Student: The target is a type II toxin-antitoxin system RelE/ParE family toxin from unclassified Cenarchaeum.

Target sequence: MTSEVKWILVQSRQYEKHRKRYQHDQNVSKTLCERLKSLQDAKDPERLGDIKVGPLNGAYGTRLSKSVRLLFMVDRGAKIIRLLGIGDHKNVYHHD

Starting minibinder: MNDDGYPTILVDDDGREYRETIDGAIVVVLSGPRESPDRQTLFVIARFPGKDTVRYEPITAPADVTDAQIRELAAAAVAELAAQ

Predicted starting complex, target first:
Amino acid sequence: MTSEVKWILVQSRQYEKHRKRYQHDQNVSKTLCERLKSLQDAKDPERLGDIKVGPLNGAYGTRLSKSVRLLFMVDRGAKIIRLLGIGDHKNVYHHD
Amino acid sequence: MNDDGYPTILVDDDGREYRETIDGAIVVVLSGPRESPDRQTLFVIARFPGKDTVRYEPITAPADVTDAQIRELAAAAVAELAAQ
């Protein structure tokens, strides 16, 4: 049985700060937990998100609520999912 | 983290990241947060491409761990993975 391989989630302090912003939003927090479990158990975590283009090229996003998304990257070679951030849109330039 | 027990790694944004291919395996070593002024956690992750198994090991190391010491940890992780 080879289906028990789990992806390792890698988070930065910046991601942790983003996560704390939503720690009291019960809907976002519950959905985040569900998404992280699904990502770790997936054979192809990329399929659980929509690929981004432009400055976030190579990243994937998945909805946590109507307006909040989890951004992540997949490193298949090392079997790592890098959690990039949680936010209301692309927040690269602070325009939202 | 949360109480679901899923493994996650918190890395130091200013820490080192080491990545290399050793004997066909991909190894990544990530610096975690400082545990004290002179100690840190390193996360050693090794995998053969195309295989479903991943070796993951958190290790307590000196804050001033050298590149040579990191390479030794990486090689040991690959050897242990290959022996499985």

Tutor: The structures here are models, and every effect on binding is a prediction drawn from them.

Student: What do the binder mutations p.Asp4Ser, p.Glu57Gln and p.Ile59Val do together?

Tutor: The mutant ranks far better and becomes the parent. None of these positions holds a steady target contact before or after, so any effect is probably indirect. Elsewhere, binder Thr8 and Thr53 gain hydrogen bonds to target Gln11 and Glu4, and binder Asp52 forms a salt bridge with target Lys6.

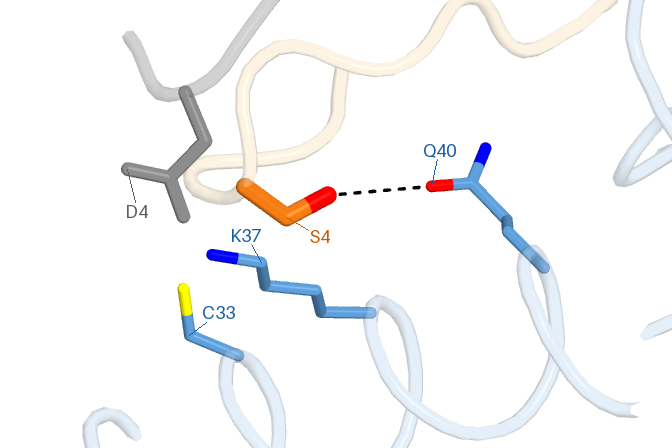
Binder p.Asp4Ser near target Cys33, Lys37 and Gln40, with the old side chain gray, the new one orange and target residues blue. The close-ups each come from a single predicted structure, whose polar contacts are dashed; the text follows the consensus of the predictions, so the two can differ.

Student: What about p.Met1Leu with p.Ser4Ala?

Tutor: The pair is predicted to be harmless, and the parent stays. Both lie in a loop. Position 1 still has no steady partner, while Ala4 now rests against target Cys33, to no apparent benefit.

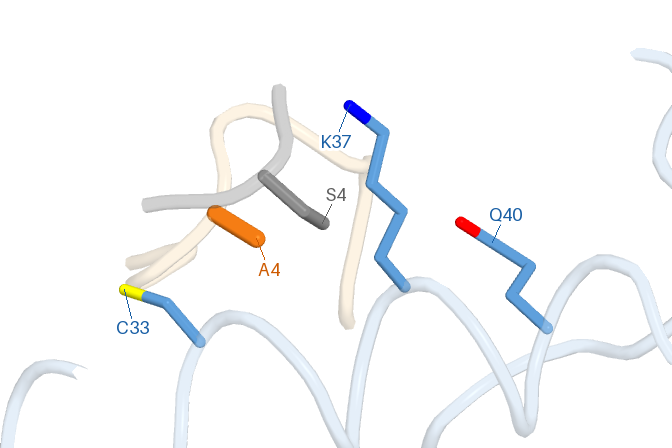
p.Ser4Ala beside target Cys33, Lys37 and Gln40.

Student: And p.Arg19Lys with p.Val54Ala?

Tutor: The ranking is about the same. Binder Lys19, still positive, preserves the salt bridge to target Asp75. In strand 5, Ala54 keeps valine's backbone pairing with target Val5 and its packing against Ile8 and Lys79.

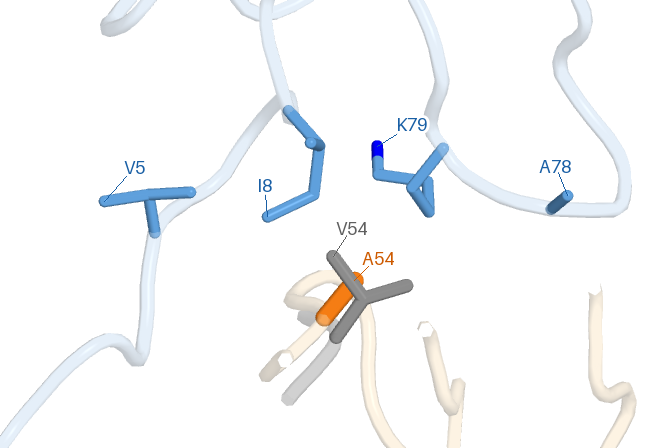
p.Val54Ala with target Val5, Ile8, Ala78 and Lys79.

Student: How do p.Met1Glu, p.Val11Glu and p.Arg55Lys fare?

Tutor: They leave the ranking essentially unchanged. Binder Glu11, in strand 1, retains its contacts with target Val10 and Gln11 and adds a salt bridge to Arg82, so an extra charge pair need not bring a gain. Binder Lys55 still lies against target Glu4, and Glu1 only grazes target Gln11.

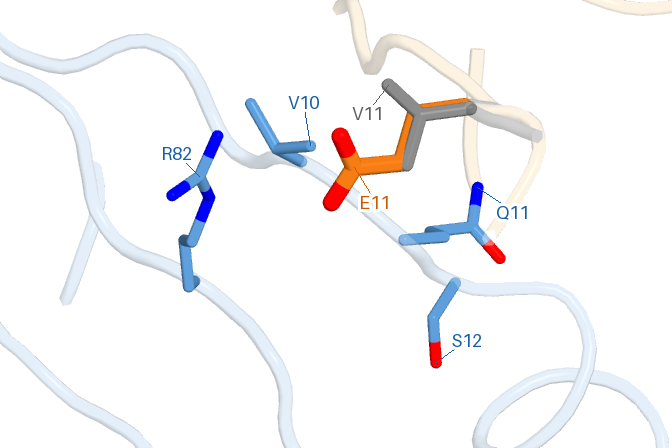
p.Val11Glu with target Val10, Gln11, Ser12 and Arg82.

Student: What happens with p.Pro7Ala alone?

Tutor: It is predicted to be helpful and is carried forward. Proline only brushed target Val5, Leu9 and Gln40, whereas alanine's backbone hydrogen-bonds to Gln40. Binder Tyr6 also shifts from target Gln40 toward Cys33. Removing the rigid ring may let strand 1 settle more comfortably.

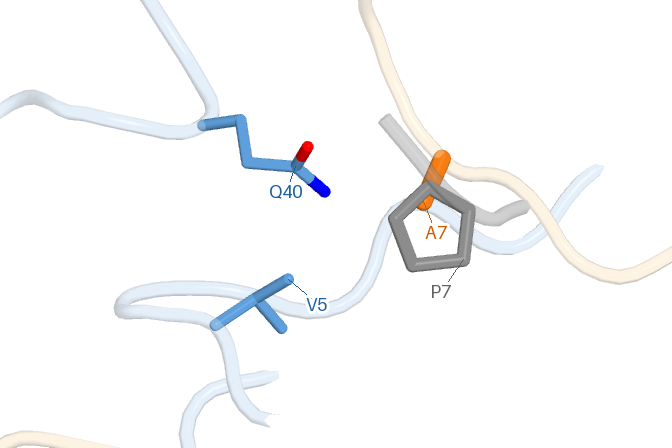
p.Pro7Ala near target Val5 and Gln40.

Student: And p.Tyr56Gln?

Tutor: It ranks about level with the parent. This strand 5 residue loses its backbone pairing with target Ser3 and its packing on Ser3 and Val5, but still meets Ile8. New packing of binder Ile45 on target Ile80, and binder Val54 on target Trp7, may compensate.

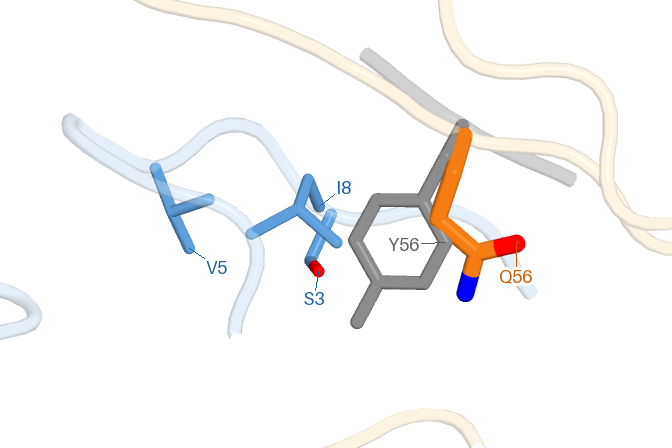
p.Tyr56Gln with target Ser3, Val5 and Ile8.

Student: What comes of p.Thr8Ser with p.Lys51Glu?

Tutor: This mutant ranks higher and is the new parent. Binder Ser8 keeps threonine's hydrogen bond to target Gln11 and contact with Leu9, and now nestles against Gln11 too. Loop residue Glu51 sits near target Glu4, a pairing that would normally repel. Serine's fit is a plausible explanation, but neither mutation is isolated.

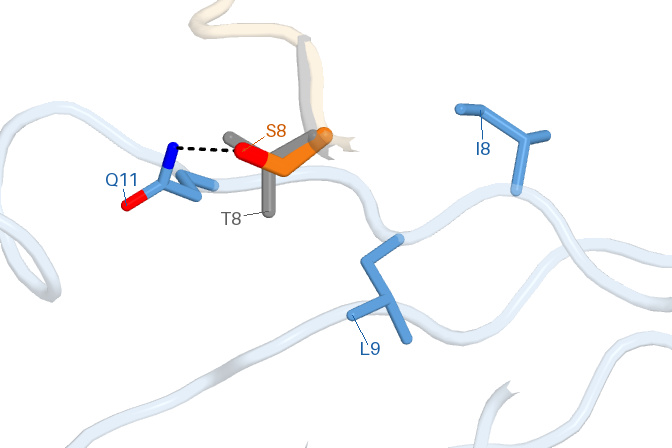
p.Thr8Ser with target Ile8, Leu9 and Gln11.

Student: Does p.Arg55Ser matter?

Tutor: The ranking hardly moves. Arginine lay against target Glu4, while serine only skims Thr2, Ser3 and Glu4. Binder Gln57 gains a hydrogen bond to target Thr2 as binder Arg47 loses one to target Arg76. A long side chain seems dispensable at 55.

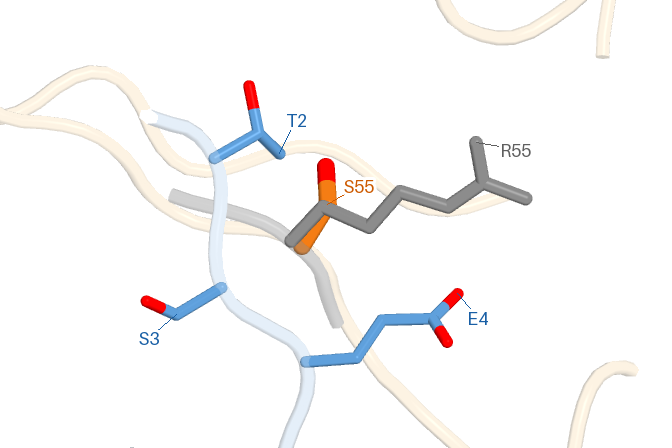
p.Arg55Ser beside target Thr2, Ser3 and Glu4.

Student: What about p.Ala7Val with p.Tyr56Phe?

Tutor: Together they are predicted to be harmless. Binder Val7 keeps the backbone bond to target Gln40 and adds contact with Val5. Phe56 reproduces tyrosine's contacts with target Ser3 and Ile8, suggesting the hydroxyl contributes little.

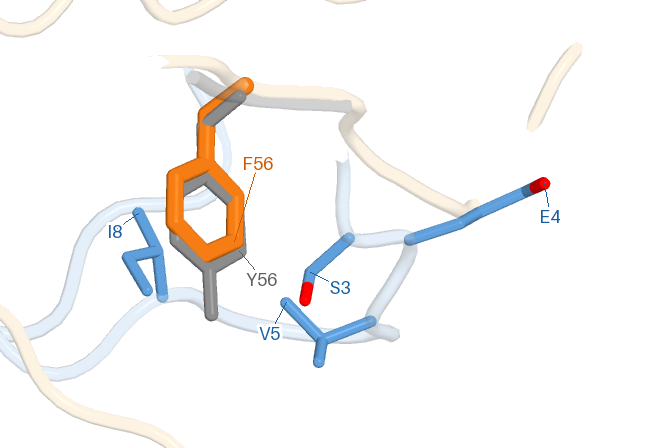
p.Tyr56Phe with target Ser3, Glu4, Val5 and Ile8.

Student: And the loop mutations p.Ser4Asp and p.Asp13Gln?

Tutor: They rank neither higher nor lower. Binder Asp4 gains a backbone hydrogen bond to target Lys37. Glutamine at 13 still touches target Ser12 and bonds to the Arg13 backbone, but gives up aspartate's bond to Gln14 and packing on Arg13. Gains and losses may cancel.

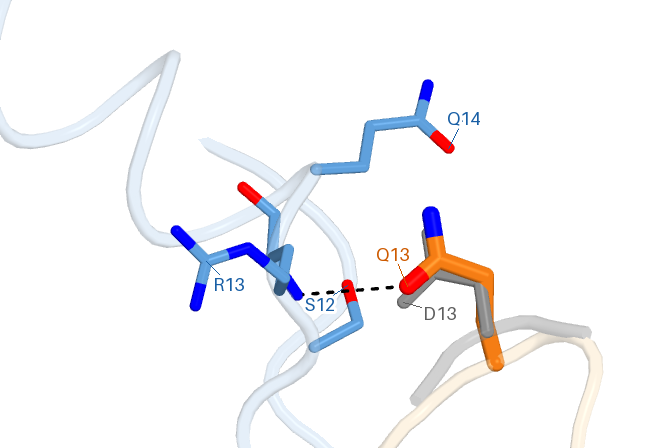
p.Asp13Gln with target Ser12, Arg13 and Gln14.

Student: How does p.Tyr6Phe with p.Leu10Ile do?

Tutor: It ranks worse, so the parent stands. Binder Phe6 still lies against target Leu9, Cys33, Leu36 and Lys37, and Ile10 against target Gln11. The contacts don't explain the drop, which could involve the missing hydroxyl or isoleucine's different branching.

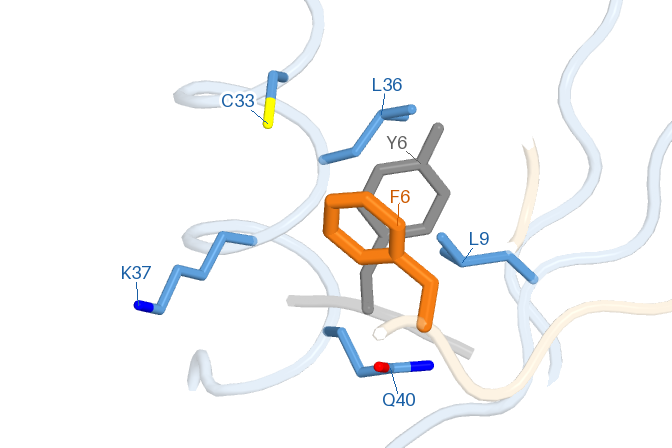
p.Tyr6Phe with target Leu9, Cys33, Leu36, Lys37 and Gln40.

Student: What of p.Gly5Gln, p.Asp13His and p.Tyr56Leu?

Tutor: That combination is predicted to be very harmful. Binder His13 loses aspartate's hold on target Ser12, Arg13 and Gln14, perhaps because its ring cannot reach the backbone in the same way. Leu56 keeps its backbone pairing with target Ser3 but no longer packs there, and Gln5 only grazes target Lys37 and Gln40. Any of them could contribute.

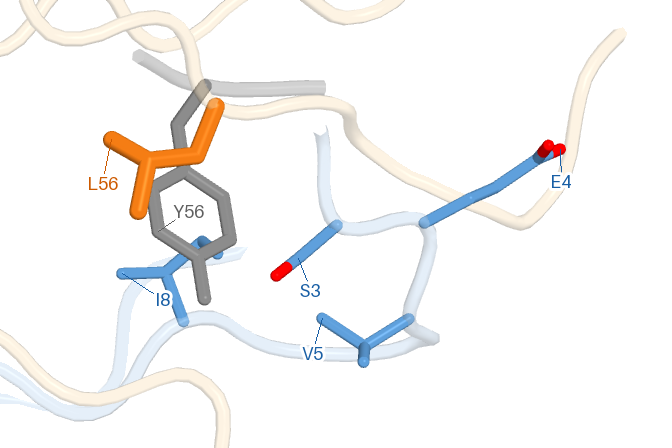
p.Tyr56Leu with target Ser3, Glu4, Val5 and Ile8.

Student: And p.Gly5Leu, p.Leu10Phe and p.Ile26Pro?

Tutor: The mutant ranks far lower, and the model cannot place it reliably on the target. In the parent, Gly5 brushes target Lys37, Leu10 meets target Gln11, and Ile26 covers target Gly77 and Ala78. Proline lacks a backbone NH and could disrupt strand 3, or the bulkier residues could crowd the site.

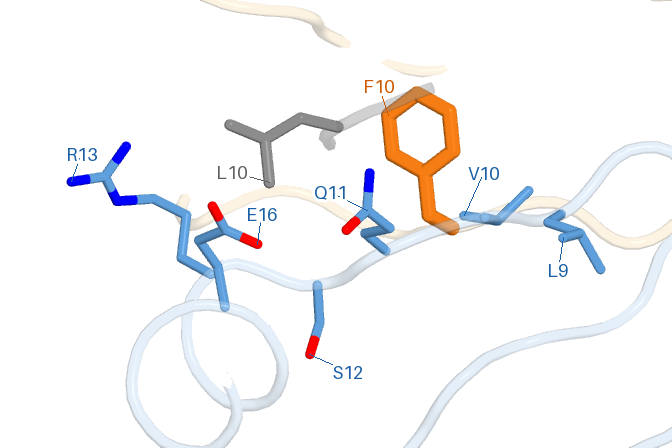
p.Leu10Phe, overlaid on the parent's pose, with target Leu9, Val10, Gln11, Ser12, Arg13 and Glu16.

Student: What does p.Ser8Thr with p.Gln57Arg give?

Tutor: A worse ranking. Binder Thr8 makes the same contacts as serine, and Arg57 lies more fully against target Thr2. Elsewhere, binder Asp13 slips off target Ser12 and binder Ile26 off target Gly77. The result fits a preference for serine at 8, though arginine could equally be responsible.

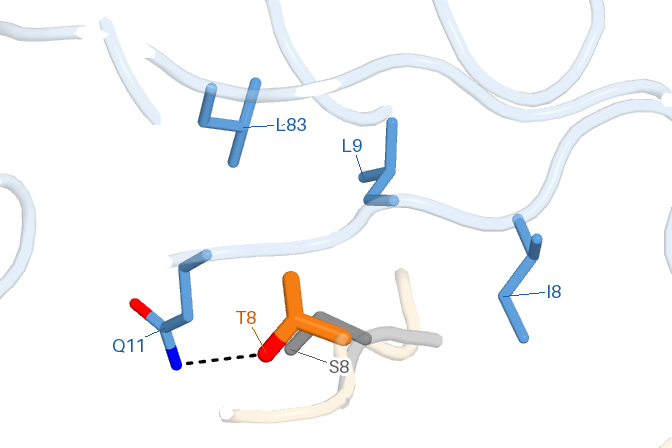
p.Ser8Thr with target Ile8, Leu9, Gln11 and Leu83.

Student: And p.Tyr56Lys by itself?

Tutor: It is predicted to be harmful. Lysine still touches target Ile8 but loses the packing and backbone pairing with Ser3. Glutamine lost those too without penalty, so the likelier problem is a positive charge beside hydrophobic Ile8.

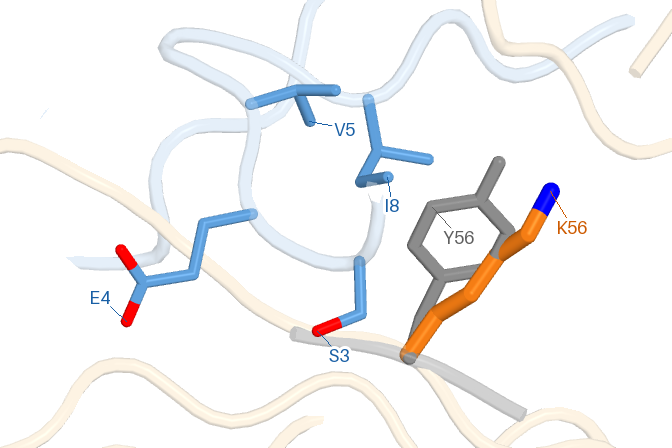
p.Tyr56Lys with target Ser3, Glu4, Val5 and Ile8.

Student: What about p.Ser8Gly with p.Arg47Glu?

Tutor: This pair ranks far worse. Without a hydroxyl, binder Gly8 loses the hydrogen bond to target Gln11, and it hardly reaches Leu9. In strand 4, Glu47 still meets target Lys79 but cannot donate arginine's hydrogen bonds to the backbone of Arg76 and Gly77. Binder Ile26 also leaves that target loop. Either mutation could drive the fall.

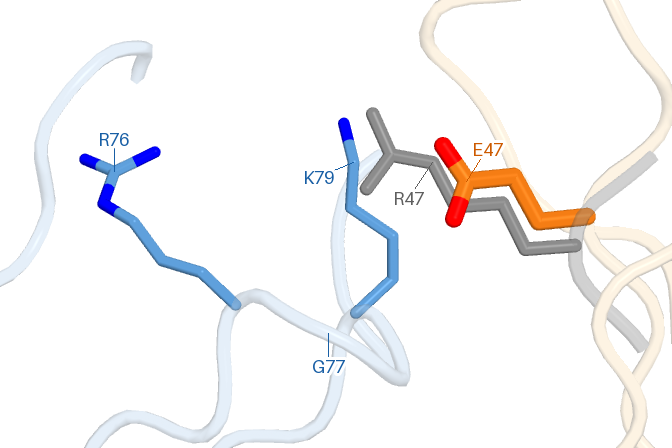
p.Arg47Glu with target Arg76, Gly77 and Lys79.

Student: And p.Val54Ala on its own?

Tutor: It ranks lower. Alanine keeps the backbone pairing with target Val5 and contact with Ile8, but loses Lys79. It retained that contact when tolerated alongside p.Arg19Lys in an earlier parent, so valine's extra reach may matter depending on its surroundings.

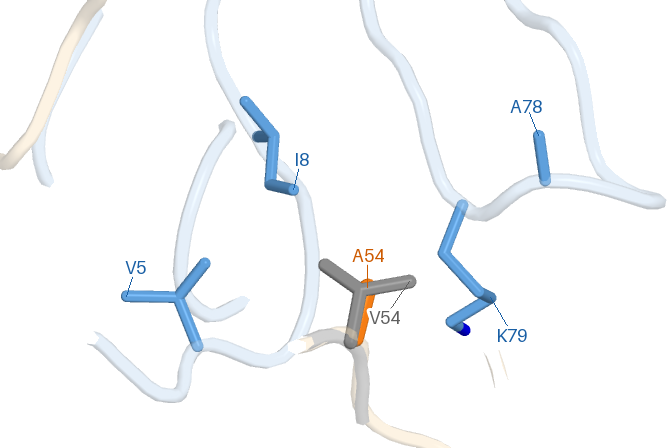
p.Val54Ala with target Val5, Ile8, Ala78 and Lys79.

Student: Which design is best overall?

Tutor: The parent carrying p.Asp4Ser, p.Pro7Ala, p.Thr8Ser, p.Lys51Glu, p.Glu57Gln and p.Ile59Val. It ranks far better than the start, with a confidently predicted interface.

Final sequence: MNDSGYASILVDDDGREYRETIDGAIVVVLSGPRESPDRQTLFVIARFPGEDTVRYQPVTAPADVTDAQIRELAAAAVAELAAQ

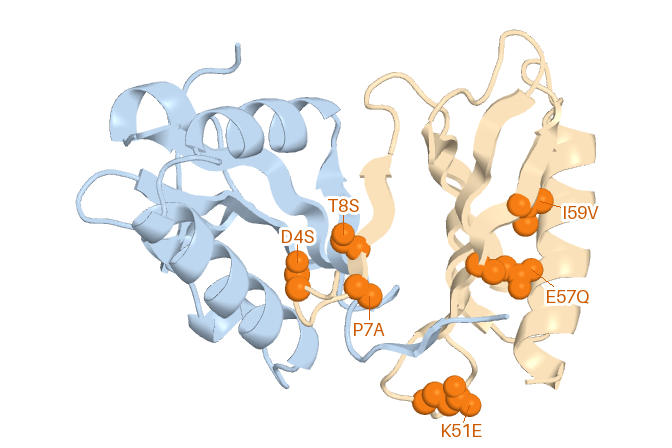
The final complex, with the target pale blue, the binder pale orange and side chains that differ from the start as orange spheres.

Student: So what does this target want from a binder?

Tutor: The predictions favor backbone pairing along its strands: binder Ile9 and Val11 with target Leu9 and Gln11, and binder Val54 and Tyr56 with target Val5 and Ser3. Hydrophobic side chains at binder 26, 28, 30, 45 and 54 cover target Ile8, Val10, Gly77, Ala78 and Ile80, while Tyr6 lies against the target helix at Cys33, Leu36 and Lys37.

Around these, they favor alanine over proline at binder 7, a small hydroxyl at 8, a hydrogen-bond acceptor at 13, arginine at 47, and an aromatic residue or glutamine at 56. Binder Glu17 and Arg19 complement target Arg82 and Asp75, while positions 1, 4 and 55 look permissive.

Avoid lysine at binder 56 and, in this parent, alanine at 54. Larger residues at 5, phenylalanine at 6, glycine at 8, replacements for Leu10, histidine at 13, proline at 26, glutamate at 47 and arginine at 57 are also suspect, although each appears only in combination.